An arginine stands where a strand gives way to a loop on the target, a phage head closure protein from Sphingomonas, with more arginines, a tryptophan and several aliphatic residues in the same site. The binder is a nanobody, numbered sequentially along its chain and not by an antibody scheme. Every structure and every change in binding described here is a prediction, and nothing has been measured.

Target sequence: MPLRPGDLRQRVTIQEVSETLNAGGGKTKAWNDVATVWAQVTPSSGGEAFAQGVARNTQFYKVLIRYRAGVTPRNRMVWNGQPLNIRTCSDPDGTREALQMMAESGSPEPA

Starting nanobody: QVQLVEYGGGSVQAGGYLRLSCVASGSTFPIDEMGWYRQAPGKERELVASIYIEGGTYYADSVKGRFTISRDNAKNTVYLQMNSLKPEDTAVYYCAAIPDTPDGRRYWGQGTQVTVSS

Computed backbone of the complex, before any changes:
């Protein structure tokens, strides 16, 4: 899907998790900022109904950014202070122009 | 608006090395991604390596461990150190850059020839 001028009007921050061992042998997680990029953020219908096995209010978003290598569902995004958990990443045209993601708010953070 | 000038191409023997550089000018915005593509005769242009303003990198499998990309953000300059060169690395190498703007167009240099003889 080609990007058009003005389509990307939101700012999102991509984060990555880091883990360190604590003194008890467990893991401490932290989210670190990787990049802040221009994005299109669009609510996706039907996501709340599909999440029936999880007792929470969730909203799915389609997030479109300029193509960027290294973004996976292990990352998350922050948009307007709200964490968005990345569920899928794809290059819709295979041309390395755009990265399309489906992201979920209000769910538990990925491991 | 963004102009890219490549330096450092040339001819070397197999096993040799070259260092490419590319200077971006004319952008009023930070350059988010800079990178190197290459095109051999009769083949499609392919991404070789890229680097983001935050330091993240990508390498094509064919060059991992042999090529190193780096950048100087203050000079809007990207570098490609090419070691252990092989004849299959022969191509025109193009610099590319994407400013951090909503329309995010990729800009291209005119290319520099790299020739690796066996």
């Amino acid at each position: 899907m080609p990007l058009r001028p003005g389509d990307l009007r939101q700012r999102v921050t991509i984060q990555e998790v880091s883990e360190t061992l604590n003194a008890g042998g467990g893991k401490t997680k932290a989210w670190n900022d990787v990049a802040t990029v221009w994005a299109q953020v669009t609510p996706s219908s039907g996501g709340e109904a599909f999440a029936q096995g999880v007792a929470r209010n969730t909203q799915f978003y389609k997030v479109l950014i300029r193509y960027r290598a290294g973004v996976t569902p292990r990352n998350r995004m922050v948009w307007n202070g709200q964490p968005l958990n990345i569920r899928t990443c794809s290059d819709p045209d295979g041309t390395r122009e755009a990265l399309q993601m489906m992201a979920e708010s209000g769910s538990p953070e990925p491991a | 608006q963004v102009q890219l000038v490549e330096y450092g191409g040339g001819s070397v023997q197999a096993g040799g090395y070259l260092r490419l550089s590319c200077v971006a000018s004319g952008s009023t915005f930070p350059i988010d991604e800079m990178g190197w593509y290459r095109q051999a005769p009769g083949k499609e242009r392919e991404l070789v390596a890229s680097i983001y303003i935050e330091g993240g990198t990508y390498y094509a499998d064919s060059v991992k461990g042999r090529f190193t990309i780096s950048r100087d953000n203050a000079k809007n300059t990207v570098y490609l150190q090419m070691n252990s060169l092989k004849p299959e690395d022969t191509a025109v190498y193009y610099c590319a850059a994407i400013p951090d703007t909503p329309d995010g167009r990729r800009y291209w240099g005119q290319g520099t020839q790299v020739t690796v003889s066996s």

That arginine is the target's Arg66, and the binder's Ile98 starts out against it. Also in CDR3, Asp100 forms a salt bridge with target Arg11, and Pro102 rests on target Trp38. From CDR1 and CDR2, Asp32, Tyr52 and Glu54 gather around target Arg68, while Tyr58 touches target Ala69. Each variant edits the current lead, meaning the best design so far, which is initially this nanobody.

What does Pro102Tyr/Asp103Lys do in CDR3? It brings a large predicted loss. Pro102 lies on target Trp38 and Asp103 grazes target Pro5 and Arg66, but the variant cannot be placed reliably. Removing the proline may loosen the loop, and a lysine near Arg66 may be repelled.

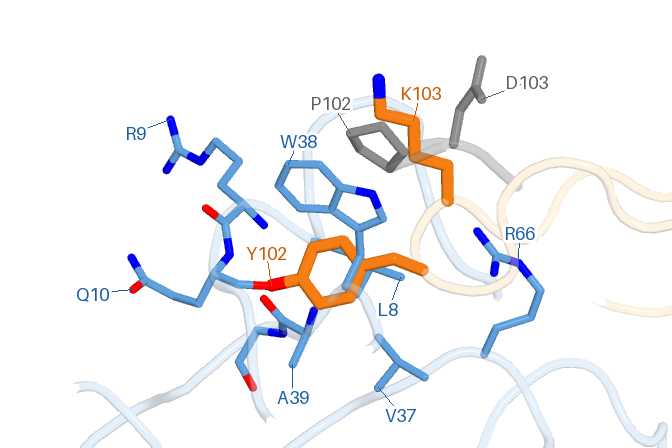
Pro102Tyr/Asp103Lys is laid onto the earlier pose near target Leu8, Trp38 and Arg66, with old side chains gray, new ones orange and target residues blue. Throughout, dashed lines are the polar contacts of just the one model drawn; the discussion ignores those that don't recur across predictions.

How does Tyr52Gln/Asp100Val fare? Predicted binding is much weaker, and no dependable pose emerges. Glutamine lacks the flat ring that Tyr52 sets against target Arg68, and valine cannot keep Asp100's salt bridge to target Arg11. Either change could be responsible.

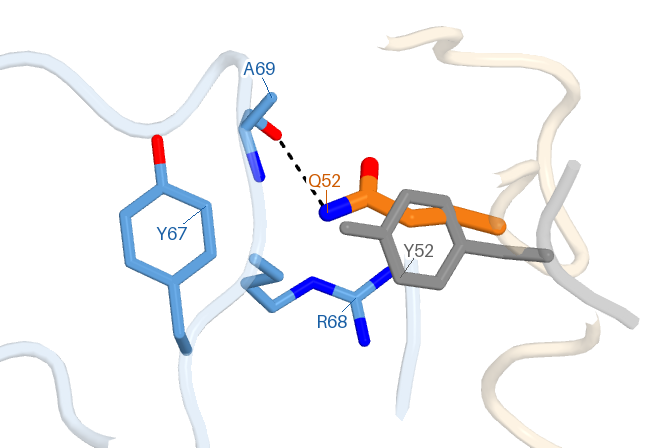
Tyr52Gln is shown beside target Tyr67, Arg68 and Ala69.

What about two aromatics, Glu54Trp/Pro102Phe? The variant ranks far lower, with its position on the target uncertain. Glu54 touches target Val34 and Ala35 and pairs with target Arg68, a charge pairing that tryptophan cannot supply. Phenylalanine could in principle stack on target Trp38, but it does not constrain the backbone as proline does.

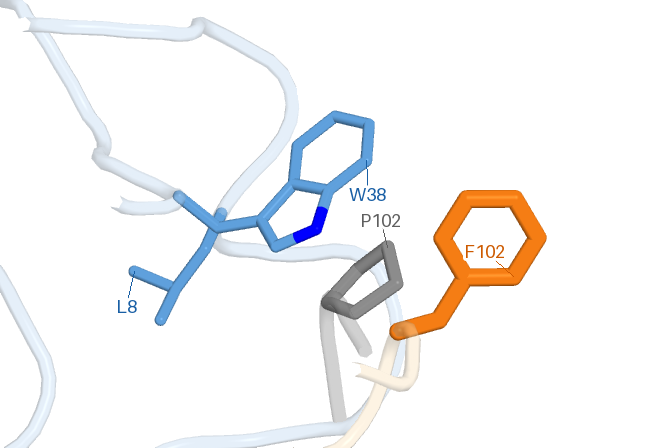
Pro102Phe is laid onto the earlier pose next to target Leu8 and Trp38.

What comes of Tyr58Glu/Ile98Arg, in CDR2 and CDR3? The result is a large predicted gain, and this variant becomes the current lead. Glu58 keeps the tyrosine's contact with target Ala69 and adds a hydrogen bond to target Tyr67 and a salt bridge to target Arg96. Arg98 lies against target Arg66, as the isoleucine did, and also pairs with target Glu97.

Elsewhere, the binder's Glu33 pairs with target Arg96, and Asp103 gains a backbone hydrogen bond to target Arg66. Matching the adjacent opposite charges of Arg96 and Glu97 probably outweighs the cost of having the binder's Arg98 and Arg106 close to target arginines, though the two edits cannot be credited separately.

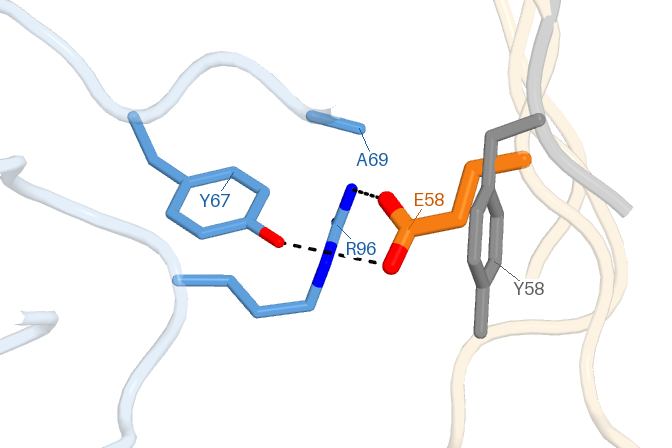
Tyr58Glu is shown with target Tyr67, Ala69 and Arg96.

With those edits carried forward, what does Asp32Gly/Pro102His do? Predicted affinity is much lower, and the complex has no trustworthy arrangement. Glycine gives up Asp32's salt bridge to target Arg68, while histidine puts a polar ring where proline met target Trp38. Both edits may also make their loops more flexible.

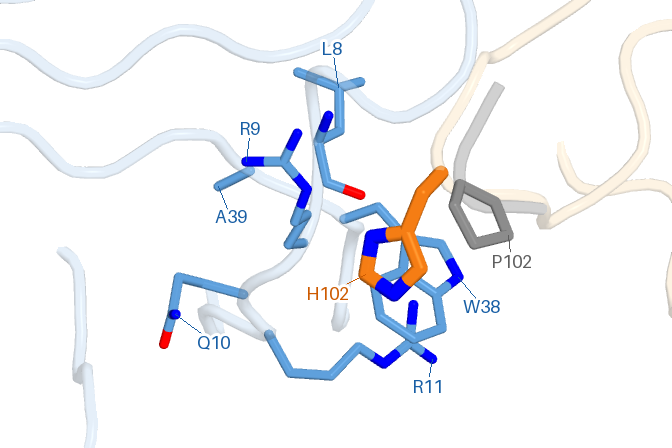
Pro102His is laid onto the earlier pose near target Leu8, Arg11 and Trp38.

How does Tyr52Asn/Gly104Leu compare? Predicted binding is greatly reduced. In the current lead, Tyr52 lies along target Arg68 and Ala69 and hydrogen-bonds to the Ala69 backbone, a reach that asparagine probably lacks. Gly104 only brushes target Arg66, and without a reliable pose the leucine's own effect is unknown.

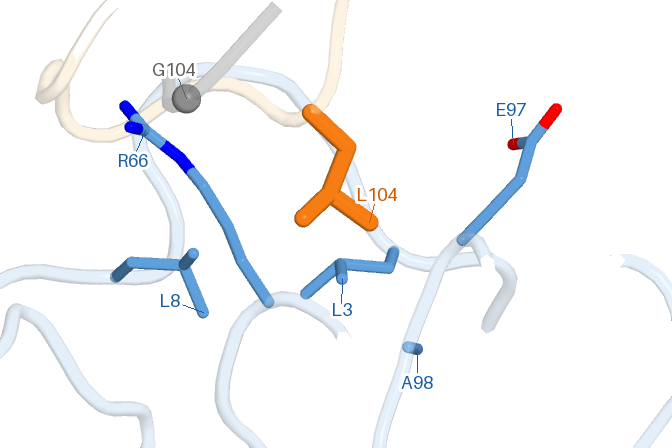
Gly104Leu is shown among target Leu3, Leu8, Arg66, Glu97 and Ala98.

What follows from Gly104Asn/Arg106Glu, late in CDR3? This variant ranks far lower and finds no convincing placement. Arg106 sits near the like charge of target Arg96 but forms a salt bridge with target Glu97, so reversing its charge may trade one repulsion for another and break that pairing. What asparagine adds to glycine's faint contact with target Arg66 is unresolved.

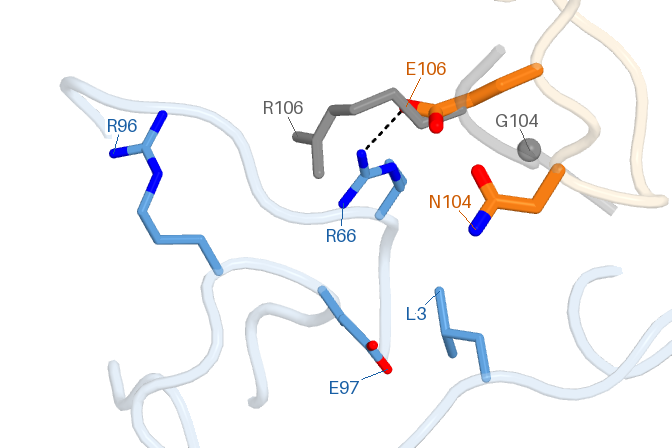
Gly104Asn/Arg106Glu is shown with target Leu3, Arg66, Arg96 and Glu97.

Where does Glu33Arg/Gly104Ser land? Predicted binding is weaker. Ser104 makes fuller contact with target Arg66 than glycine does, but Arg33 in CDR1 holds no lasting contact in place of the salt bridge to target Arg96. The binder's framework Leu47 also leaves Arg96, and Glu58 loses its hydrogen bond to target Tyr67. A positive charge facing Arg96 may unsettle this side of the interface, even though the binder's Arg98 no longer crowds the charge of Arg66.

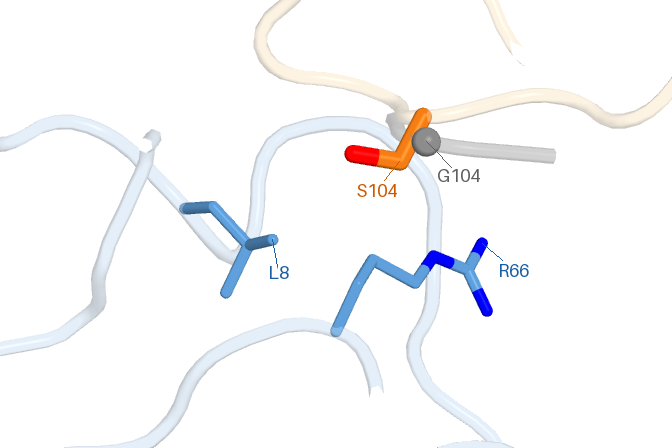
Gly104Ser is shown beside target Leu8 and Arg66.

What is the effect of Tyr52Gln/Thr101Leu? There is a large predicted loss, with no well-defined pose. Thr101 has only a glancing contact with target Trp38, whereas Tyr52 offers both packing and a hydrogen bond at target Arg68 and Ala69. Each replacement of this tyrosine has ranked far lower, which suggests that it matters, although another edit always accompanies it.

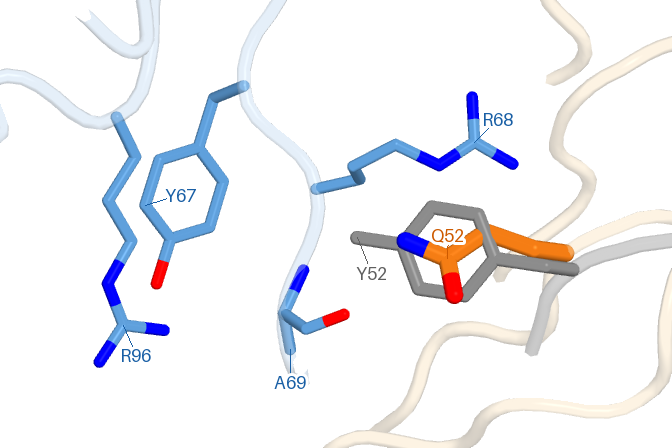
Tyr52Gln is shown with target Tyr67, Arg68, Ala69 and Arg96.

How about Asp32Arg/Glu54Tyr? Predicted affinity falls sharply, and the binder's placement is unclear. Both original acids form salt bridges with target Arg68. The edits remove both and put a positive charge at one position, which plausibly turns attraction into repulsion.

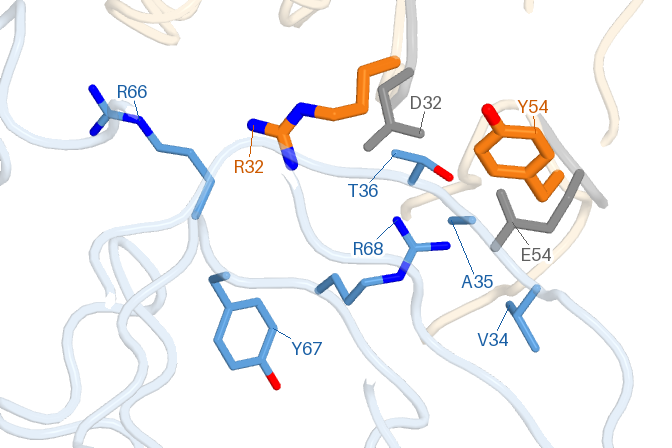
Asp32Arg/Glu54Tyr is shown near target Val34, Ala35, Thr36 and Arg68.

What happens with Gly56Arg/Gly104Phe? Predicted binding is improved, and the variant takes over as the current lead. Gly56 in CDR2 had no stable contact, but Arg56 lies across target Ala69 and Gly70. Where Gly104 only skimmed target Arg66, Phe104 nestles among target Leu3, Leu8, Leu64, Ile65, Arg66 and Ala98.

New hydrogen bonds also link the backbones of the binder's Pro99 and Thr101 to target Arg66, and the binder's Arg98 to the backbone of target Glu97. The ring appears to fill a largely hydrophobic pocket and may steady CDR3, but its share of the gain is not separated from that of Arg56.

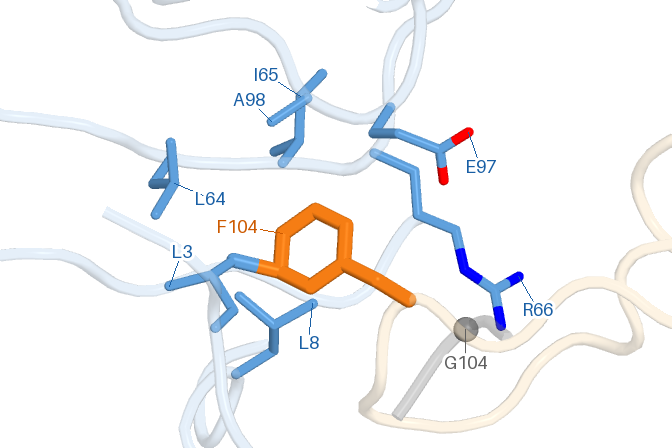
Gly104Phe is shown among target Leu3, Leu8, Leu64, Ile65, Arg66 and Ala98.

From this lead, what does Glu54Tyr/Arg105Gly do? It ranks far lower. Tyr54 touches target Ala35 in place of glutamate's contact with target Val34 and salt bridge to target Arg68. Gly105 exchanges a marginal contact with target Arg66 for a backbone hydrogen bond to target Glu97.

The binder's Arg56 leaves target Ala69 and pairs with target Glu16, and its Arg98 bonds to the backbone of target Tyr67. Meanwhile Thr101 loses a hydrogen bond, and Asp103 a salt bridge, to target Arg66. The new contacts seem not to repay the losses at Arg66 and Arg68.

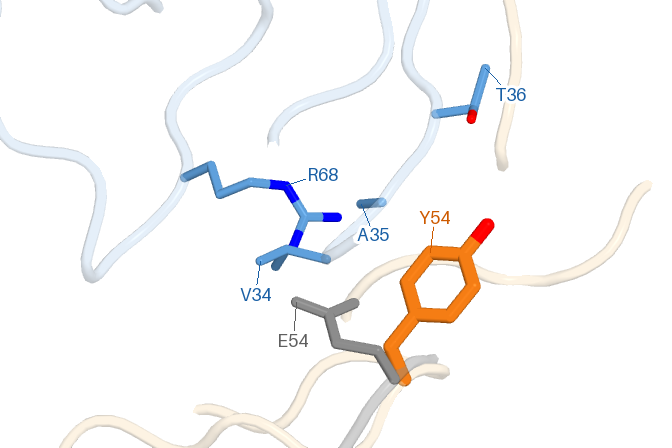
Glu54Tyr is shown with target Val34, Ala35, Thr36 and Arg68.

How does Arg56Ser/Phe104Gly turn out? Predicted binding is much weaker. Ser56 does not maintain the contact with target Ala69 and Gly70, and Gly104 vacates the pocket, just grazing target Arg66. Hydrogen bonds from the binder's Thr101 to Arg66 and from its Arg98 to target Glu97 also disappear. This supports the value of Arg56 and Phe104 as a pair, without telling them apart.

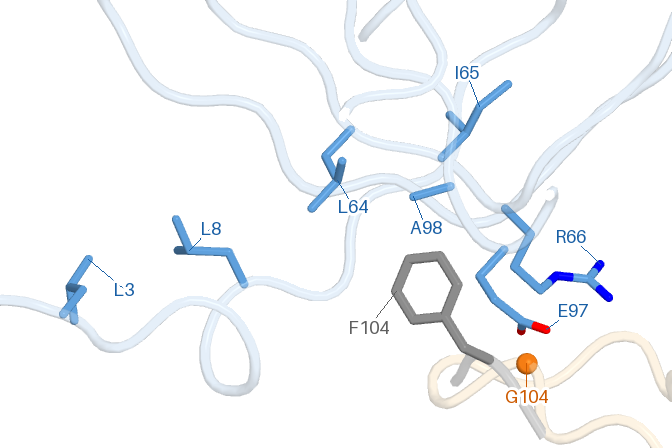
Phe104Gly is shown among target Leu3, Leu8, Leu64, Ile65, Arg66 and Ala98.

What do two acids in CDR3, Pro99Asp/Phe104Glu, bring? The predicted loss is large. Glu104 forms a salt bridge with target Arg66 but gives up the ring's hydrophobic packing, and Asp99 loses proline's backbone hydrogen bond to that arginine. The binder's Asp100 gains a backbone hydrogen bond to target Trp38, yet Leu47 comes away from target Arg96, and Tyr52 and Arg56 from target Ala69. A salt bridge may be a poor exchange for a filled pocket, though losing the proline could also reshape the loop.

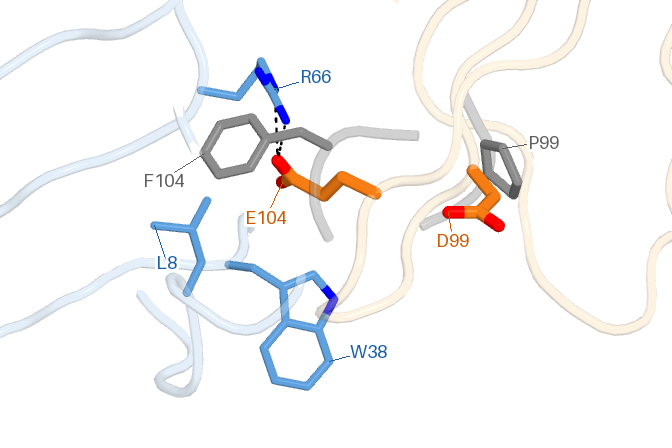
Pro99Asp/Phe104Glu is shown near target Leu8, Trp38 and Arg66, with the old binder laid onto the new pose.

What is the outcome of Arg98Lys/Pro102Phe? Predicted affinity is far lower, and no pose is credible. In the current lead, Pro102 packs against target Leu8 and Trp38 and shares a backbone hydrogen bond with target Gly6, a fit that a bulky ring may disturb. Lysine keeps Arg98's charge but lacks its broad guanidinium group for bonding to target Glu97.

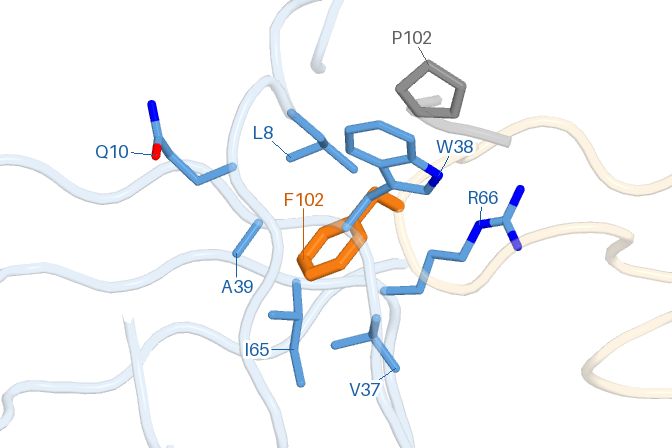
Pro102Phe is laid onto the earlier pose near target Leu8, Trp38, Ile65 and Arg66.

How does the conservative pair Ile53Leu/Arg98Lys do? Predicted binding is greatly reduced. Leu53 in CDR2 loses only a faint contact with target Arg68. Lys98 still lies on target Arg66 but makes neither the salt bridge nor the hydrogen bond to target Glu97. The binder's Arg56 gains a pairing with target Glu16, but it and Tyr52 leave target Ala69, and Thr101 loses its backbone bond to Arg66. Positive charge alone seems insufficient at position 98, although the leucine may contribute.

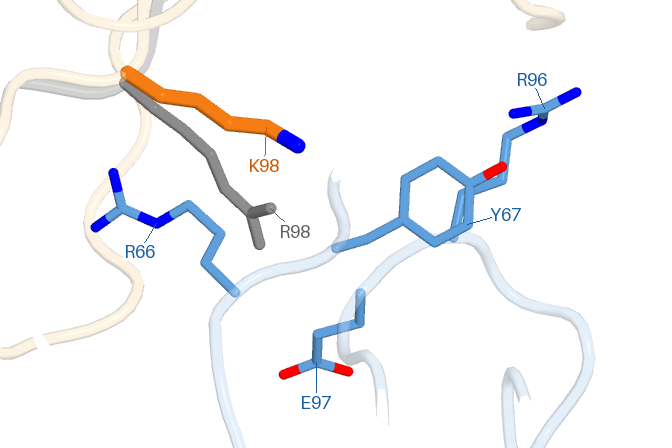
Arg98Lys is shown with target Arg66, Tyr67, Arg96 and Glu97.

The best design overall carries Gly56Arg/Tyr58Glu/Ile98Arg/Gly104Phe. It ranks far higher than the starting nanobody, and its interface is predicted with confidence.

Final nanobody: QVQLVEYGGGSVQAGGYLRLSCVASGSTFPIDEMGWYRQAPGKERELVASIYIEGRTEYADSVKGRFTISRDNAKNTVYLQMNSLKPEDTAVYYCAARPDTPDFRRYWGQGTQVTVSS

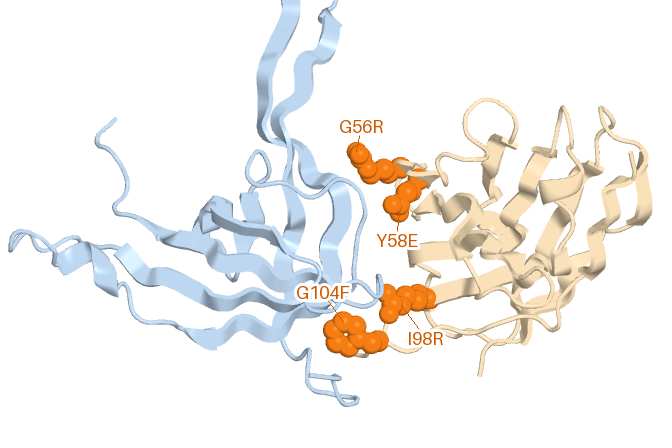
The whole final complex is shown with the target pale blue, the binder pale orange and the side chains that differ from the start as orange spheres.

The predictions favor a binder that answers this target's arginines with acids: Asp32 and Glu54 for target Arg68, Glu58 for target Arg96, Asp100 for target Arg11 and Asp103 for target Arg66. Target Glu97 is best met by the binder's Arg98 and Arg106. Around Arg66, the favored CDR3 supplies hydrogen bonds from Pro99 and Thr101, a compact Pro102 against target Leu8 and Trp38, and a hydrophobic ring, Phe104, in the neighboring pocket. In CDR2, the ring of Tyr52 and the long side chain of Arg56 cover target Arg68 to Gly70.

The predictions argue against removing or reversing the binder's acids at 32, 33 and 54, putting small or acidic residues at 104, replacing Pro102 with an aromatic, swapping Tyr52 for an amide or substituting lysine for Arg98. Since every edit comes with a partner, these preferences are inferences from the pattern across variants.